# Substitutions in a minibinder against a MarR family regulator

The target was a bacterial MarR family transcriptional regulator.

Target sequence: MKANLDHDTLAADLALAVGTLIRRMRSAASTDTADLSLTQRSVLTRLEKEGPATAAELARAEGVKPQSMGTIVATLEQMGMIERKAHPSDGRQVVIQLTADGLVRRREAKDAKMSWLSAAMARLPLEEQKTLLAASDIIKRLAEQS

Starting binder sequence: SESPMSKKAKSFFKALALFSAILVIESKKLVDKNPGDEKLRKRFEDFKNLAHDFPVDADGAEILKKAIKEVE

Modelled complex:
Amino acid sequence: MKANLDHDTLAADLALAVGTLIRRMRSAASTDTADLSLTQRSVLTRLEKEGPATAAELARAEGVKPQSMGTIVATLEQMGMIERKAHPSDGRQVVIQLTADGLVRRREAKDAKMSWLSAAMARLPLEEQKTLLAASDIIKRLAEQS
Amino acid sequence: SESPMSKKAKSFFKALALFSAILVIESKKLVDKNPGDEKLRKRFEDFKNLAHDFPVDADGAEILKKAIKEVE
């Protein structure tokens, strides 16, 4: 057989497989945080790594309109993930920060997803584990090409 | 300390996030070159949805966010 791969079909098949895997990993997490959007998760990650920020700073960093960030912040606050505090040097401004519970819930969700994936990979035959790691290396090289 | 399998799983998961970013960017290029092709448009939307599903660390999330922003 000729090694003529249909590159569009390969990418679609891999994307479907990845999507199925990601959905299974999400079901391993025990909280409603599993359904957060990418932007909501990015906001939480930024607050965790960079510390408190105003809604305007978050909107700018995420590339969304201020009204959209206001909705995102309200939803995350309603979930108990973030809280508002007066800005330490300008009382007219409000900063947004992760709650202690929000940090714990994020860590637990991440741990549950990764624990599931680790266990699933460990159950594979060794050759299949090696195949996944080789594929990971190939993907990383693709991402590094300009 | 973290087990060898846990490190392997983290590495694999990060690779999947990088792959998703490539898919979003490349599928957008195809849509731009073929603006009337509904099949390509649906595939691009599917890849964007996949990117939105990723619960990755800051590096992976930032890469995916940049990819989505580049295609809007």

All structures and binding outcomes described here were computed rather than measured.

## Round 1

The binder substitutions S11->N + F54->M + K65->L were predicted to impair binding severely. Originally, S11 hydrogen-bonded to target K140, F54 lay against target I22, and K65 formed a salt bridge with target E62. The variant could not be placed reliably, so the cause remained unresolved.

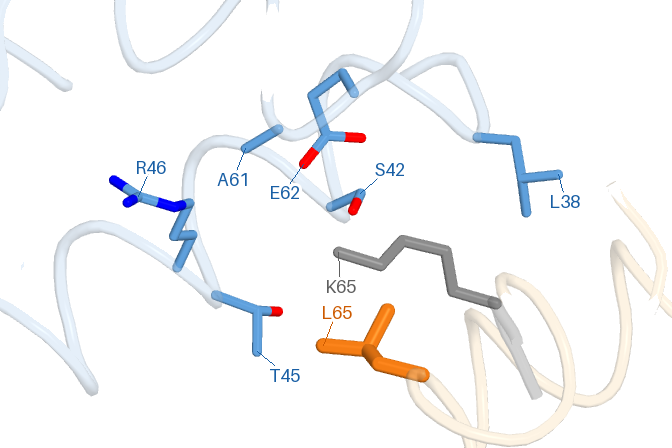
K65->L near target L38, S42, R46 and E62, with the old side chain gray, the new one orange and target residues blue. Here and below, any dashes link polar atoms that lie close in one sampled model; only those that persist from model to model count as bonds in the text.

## Round 2

With F13->M + D53->N + F54->E, the starting design was predicted to bind more weakly. Replacing the phenylalanines removed their packing against target I22, and neutral N53 lost the salt bridge to target R26. Either the hydrophobic or the electrostatic loss could have contributed.

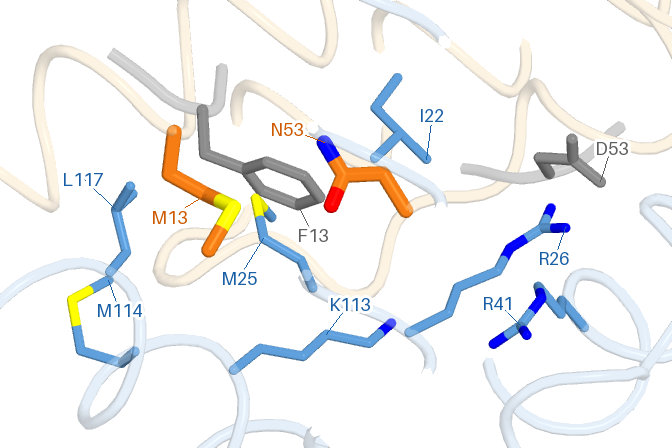
F13->M + D53->N near target I22, M25, R26, R41 and M114.

## Round 3

S11->N + D53->E was predicted to impair binding greatly relative to the start, and yielded no dependable pose. Glutamate retained the charge that had paired D53 with target R26, so its extra length may have mattered, although the substitution at position 11 could not be excluded.

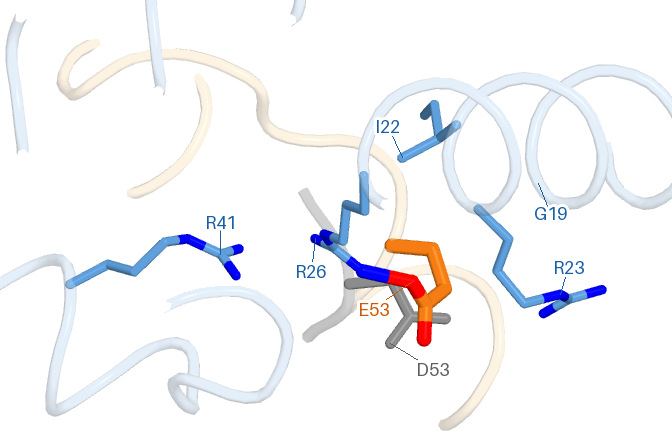
D53->E near target I22, R23, R26 and R41.

## Round 4

The L16->R + L18->I + R43->E variant was predicted to bind far more weakly than the start. Its placement was uncertain, but chemistry suggested an explanation: R16 put a charge where leucine had met hydrophobic target V18, and E43 reversed the charge that had paired with target D8.

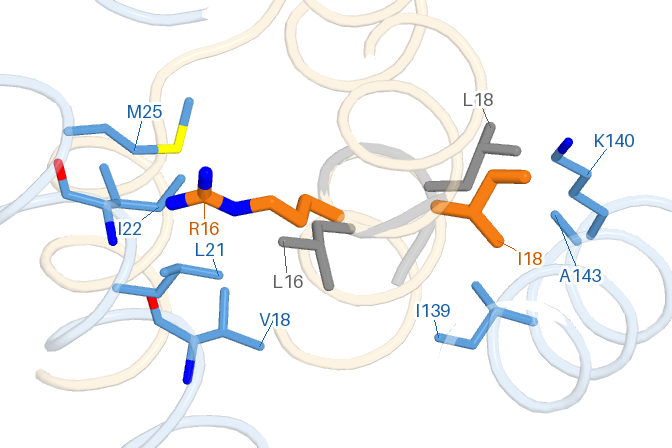
L16->R + L18->I, laid onto the earlier design's pose, near target V18, K140 and A143.

## Round 5

A15->W + F54->Y was predicted to impair binding sharply, leaving the start as the best design so far. No reliable complex emerged. Small A15 had fitted against target S136 and I139, where tryptophan may have lacked room, while tyrosine added a hydroxyl to a ring that had contacted target I22.

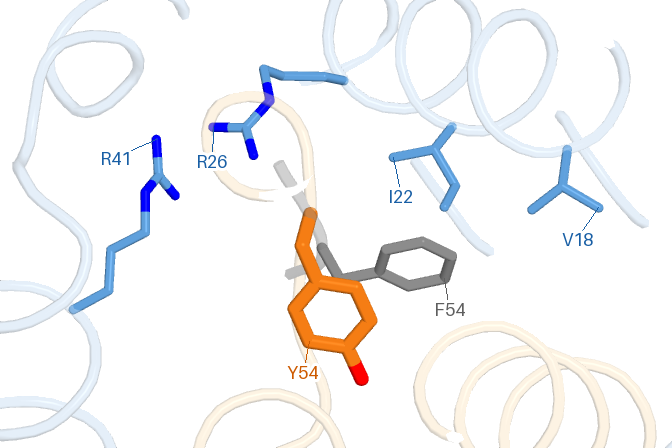
F54->Y near target V18, I22, R26 and R41.

## Round 6

S6->M + F12->L + K65->L was predicted to improve binding and was carried forward. M6 packed against target M114 and S118, whereas serine had only grazed S118. L65 met target L38 and S42, giving up lysine's salt bridge to target E62 but also its proximity to positive target R46. L12 kept only target M121 from phenylalanine's broader hydrophobic patch, and D53 gained a salt bridge to target R23. The new contacts and reduced repulsion plausibly outweighed the losses.

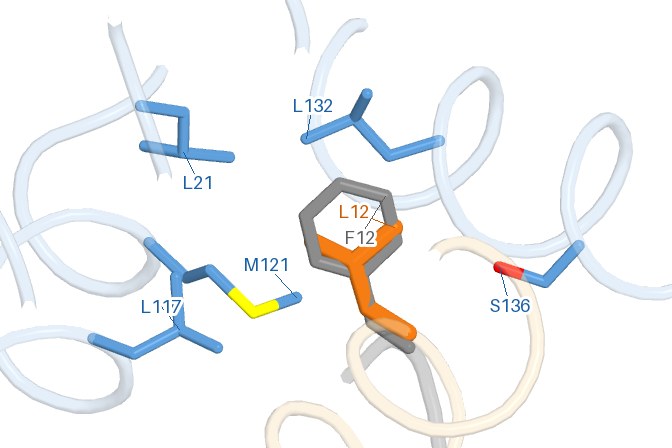
F12->L near target L21, L117, M121 and L132.

## Round 7

After M5->K + K10->E, the design was predicted to bind much more weakly than the best design so far. M5 had rested on target S118, M121 and A122, but K5 only brushed S118. E10 still contacted target M114, while F13 lost target I22. The effects of reduced packing and charge reversal could not be separated.

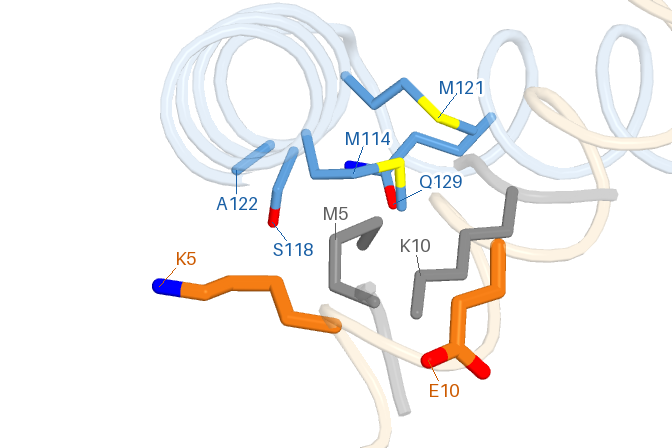
M5->K + K10->E near target M114, S118, M121 and A122.

## Round 8

The K8->N + S11->N variant was predicted to bind more tightly and became the best design so far. N8 preserved the contact with target L133, N11 touched the target only lightly, as serine did in the round 6 design, and F19 gained target A15. These small shifts did not clearly explain the gain, but showed that N11 could be tolerated.

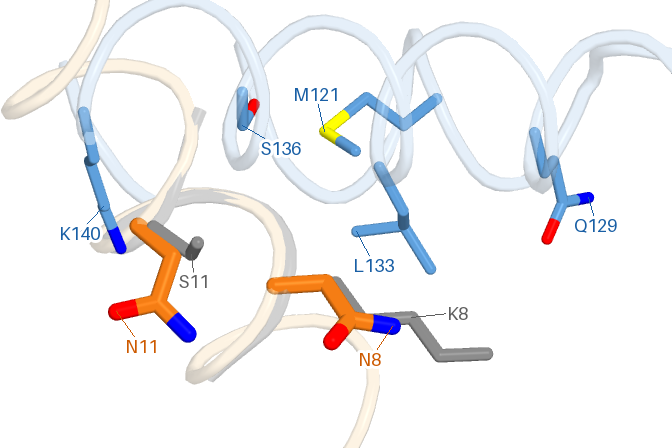
K8->N + S11->N near target L133, S136 and K140.

## Round 9

F13->N + L16->F + K69->R was predicted to impair binding markedly and was discarded. Smaller, polar N13 lost target I22 and M25, and R69 exchanged a salt bridge with target E62 for a position near like-charged target R46. F16 reached target L21, which apparently did not compensate.

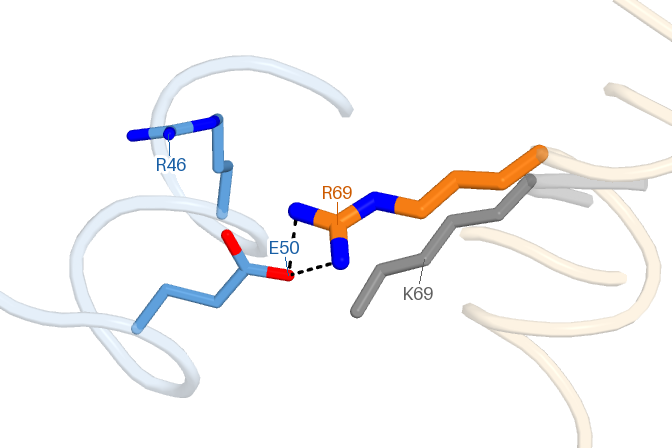
K69->R near target R46 and E50, with the old binder laid onto the new pose.

## Round 10

Added to the round 8 design, M5->K + V56->L + A58->F was predicted to improve binding, giving a new best design so far. Where alanine had scarcely reached target K110, F58 packed against target M25, K110, K113 and M114, whose methionines and lysine carbon chains can accommodate an aromatic ring. L56 added target S42 to valine's contacts with target L38 and R41. K5 lost target M121 but made a backbone hydrogen bond to target S118. Fuller loop packing was a likely contributor, though no substitution was tested alone.

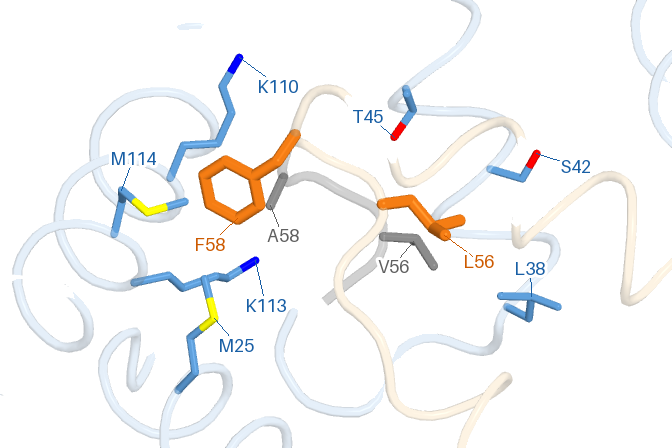
V56->L + A58->F near target M25, L38, S42, K110, K113 and M114.

## Round 11

With L12->H + F19->W + D57->E, the design was predicted to bind far more weakly, and its pose was unreliable. Polar histidine may have suited target M121 poorly, and tryptophan may have overfilled the F19 site at target L14, A15, V18 and I139. Lengthening D57 could also have disturbed its salt bridge to target K113.

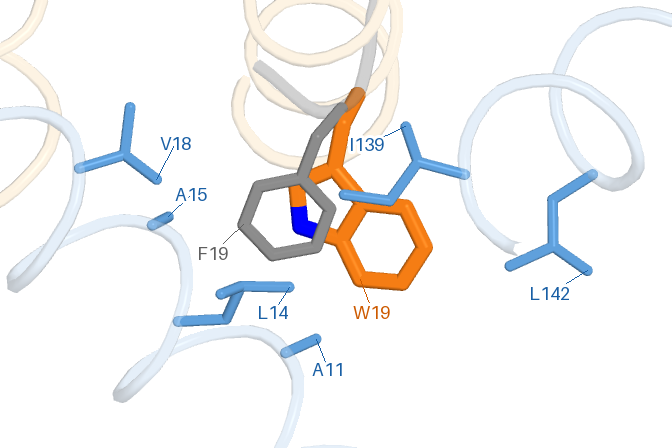
F19->W near target L14, A15, V18 and I139.

## Round 12

Relative to the round 10 design, K5->S + L50->M + K69->P was predicted to impair binding severely. S5 hydrogen-bonded to target S118, and M50 kept leucine's contacts while adding target G19. However, P69 lost the salt bridge to target E62, and binder L65 and I68 lost target L38. Proline, which lacks a backbone amide hydrogen, may have distorted the binder's third helix.

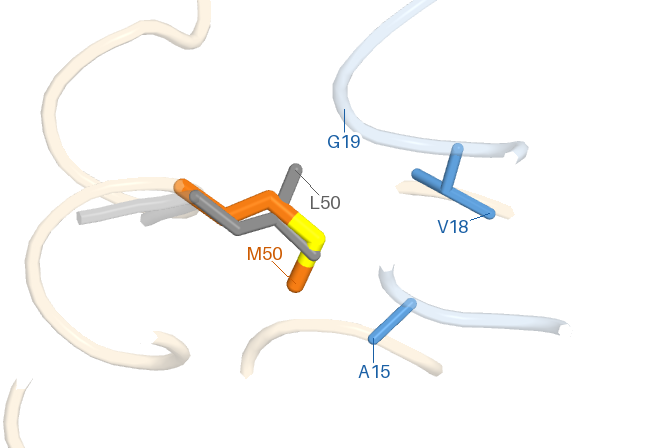
L50->M near target A15, V18 and G19.

## Round 13

The N11->E + L56->R variant was predicted to bind more weakly than the best design so far. In that design N11 hydrogen-bonded to target K140, and E11 formed a salt bridge instead. However, R56 lost leucine's packing against target L38, R41 and S42 and merely skimmed target T45. Arginine probably suited this hydrophobic, positively charged patch poorly.

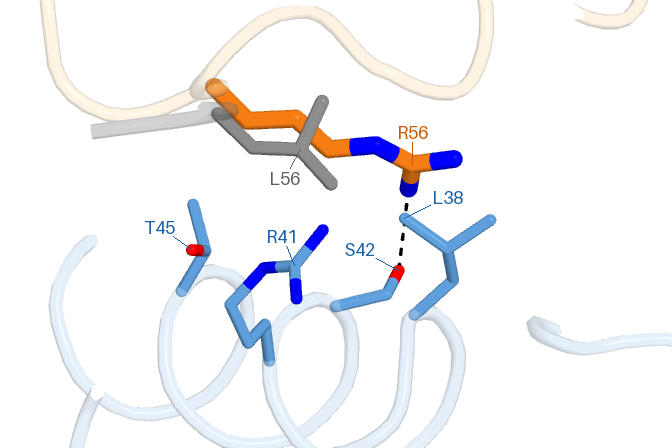
L56->R near target L38, R41, S42 and T45.

## Round 14

L16->F + F54->V was predicted to impair binding greatly and was not kept. L16 and F54 had both contacted target V18, with F54 also covering target I22. Enlarging one and shrinking the other may have spoiled their joint fit, but there was no trustworthy pose to confirm this.

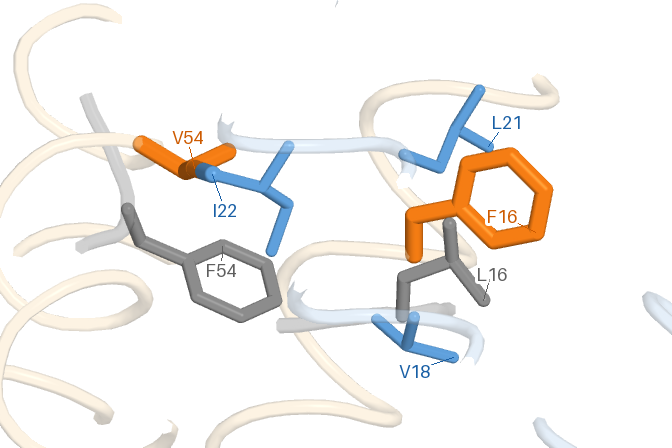
L16->F + F54->V near target V18, L21 and I22.

## Round 15

Carrying L50->F + K69->E, the design was predicted to bind more weakly than the best design so far. Leucine had fitted against target A15 and V18, whereas F50 made only glancing contact with target A15 and R23, perhaps because of its bulk. The charge reversal at position 69 removed the salt bridge to target E62.

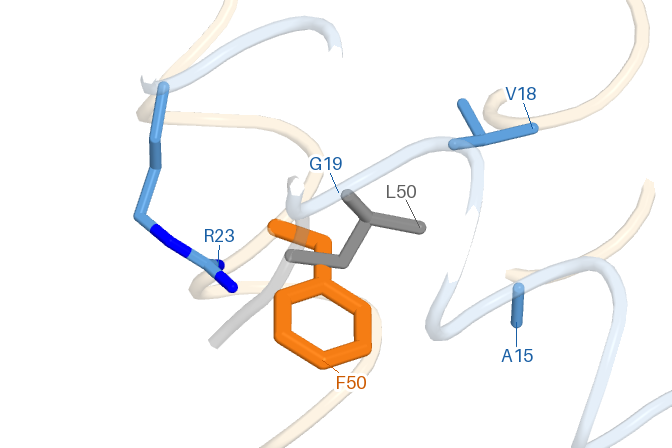
L50->F near target A15, V18, G19 and R23.

## Round 16

M6->N + K39->N was predicted to leave binding essentially unchanged and was not adopted. N6 replaced methionine's packing against target M114 and S118 with a hydrogen bond to S118, possibly an even trade. Binder position 39 had no consistent target contact before or after.

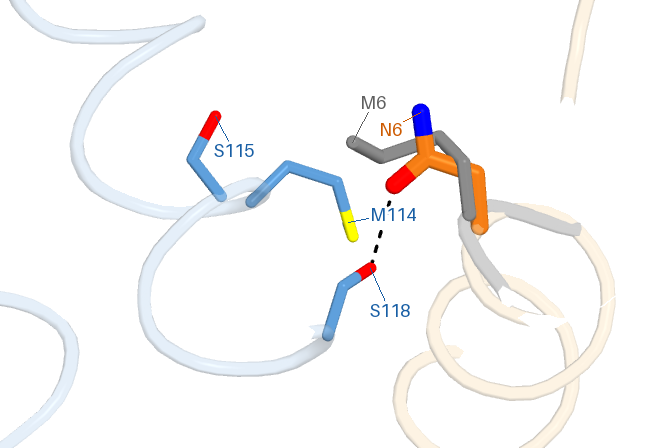
M6->N near target M114, S115 and S118.

## Final design and target preferences

The round 10 design was the best overall and was predicted to bind far more tightly than the start. It carried M5->K + S6->M + K8->N + S11->N + F12->L + V56->L + A58->F + K65->L.

Final binder sequence: SESPKMKNAKNLFKALALFSAILVIESKKLVDKNPGDEKLRKRFEDFKNLAHDFPLDFDGAEILLKAIKEVE

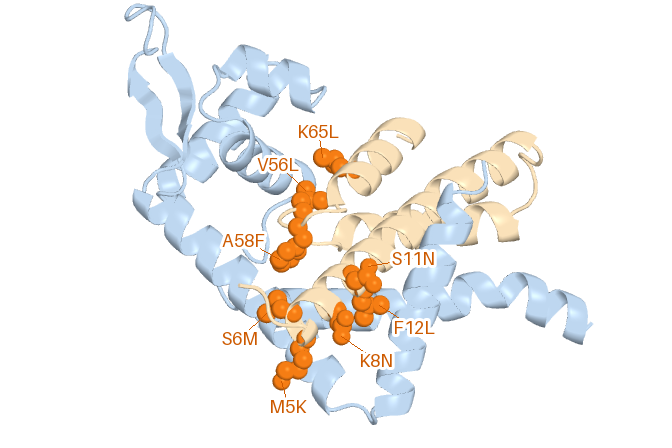
The final complex, with the target pale blue, the binder pale orange and side chains that differ from the start as orange spheres.

The predictions favored a hydrophobic core of binder F13, L16, F19, L50 and F54 against the target surface spanning L14 to M25, with small binder A15 facing target S136 and I139. They also favored larger nonpolar loop residues: L56 beside target L38, which binder L65 and I68 also contacted, and aromatic F58 against target M25 and M114. Complementary charges bordered this core, with binder R43, D53, D57 and K69 pairing with target D8, R23/R26, K113 and E62, respectively. Binder position 6 accepted either methionine packing or an asparagine hydrogen bond.

Because substitutions were always combined, individual preferences remained inferences. With that limit, the predictions favored avoiding polar or charged residues at binder positions 13, 16, 54 and 56, larger aromatics at 15, 16, 19 and 50, charge reversals at 10, 43 and 69, and proline in the third helix. They also favored retaining D53 and F54, since every variant that replaced either was predicted to bind more weakly.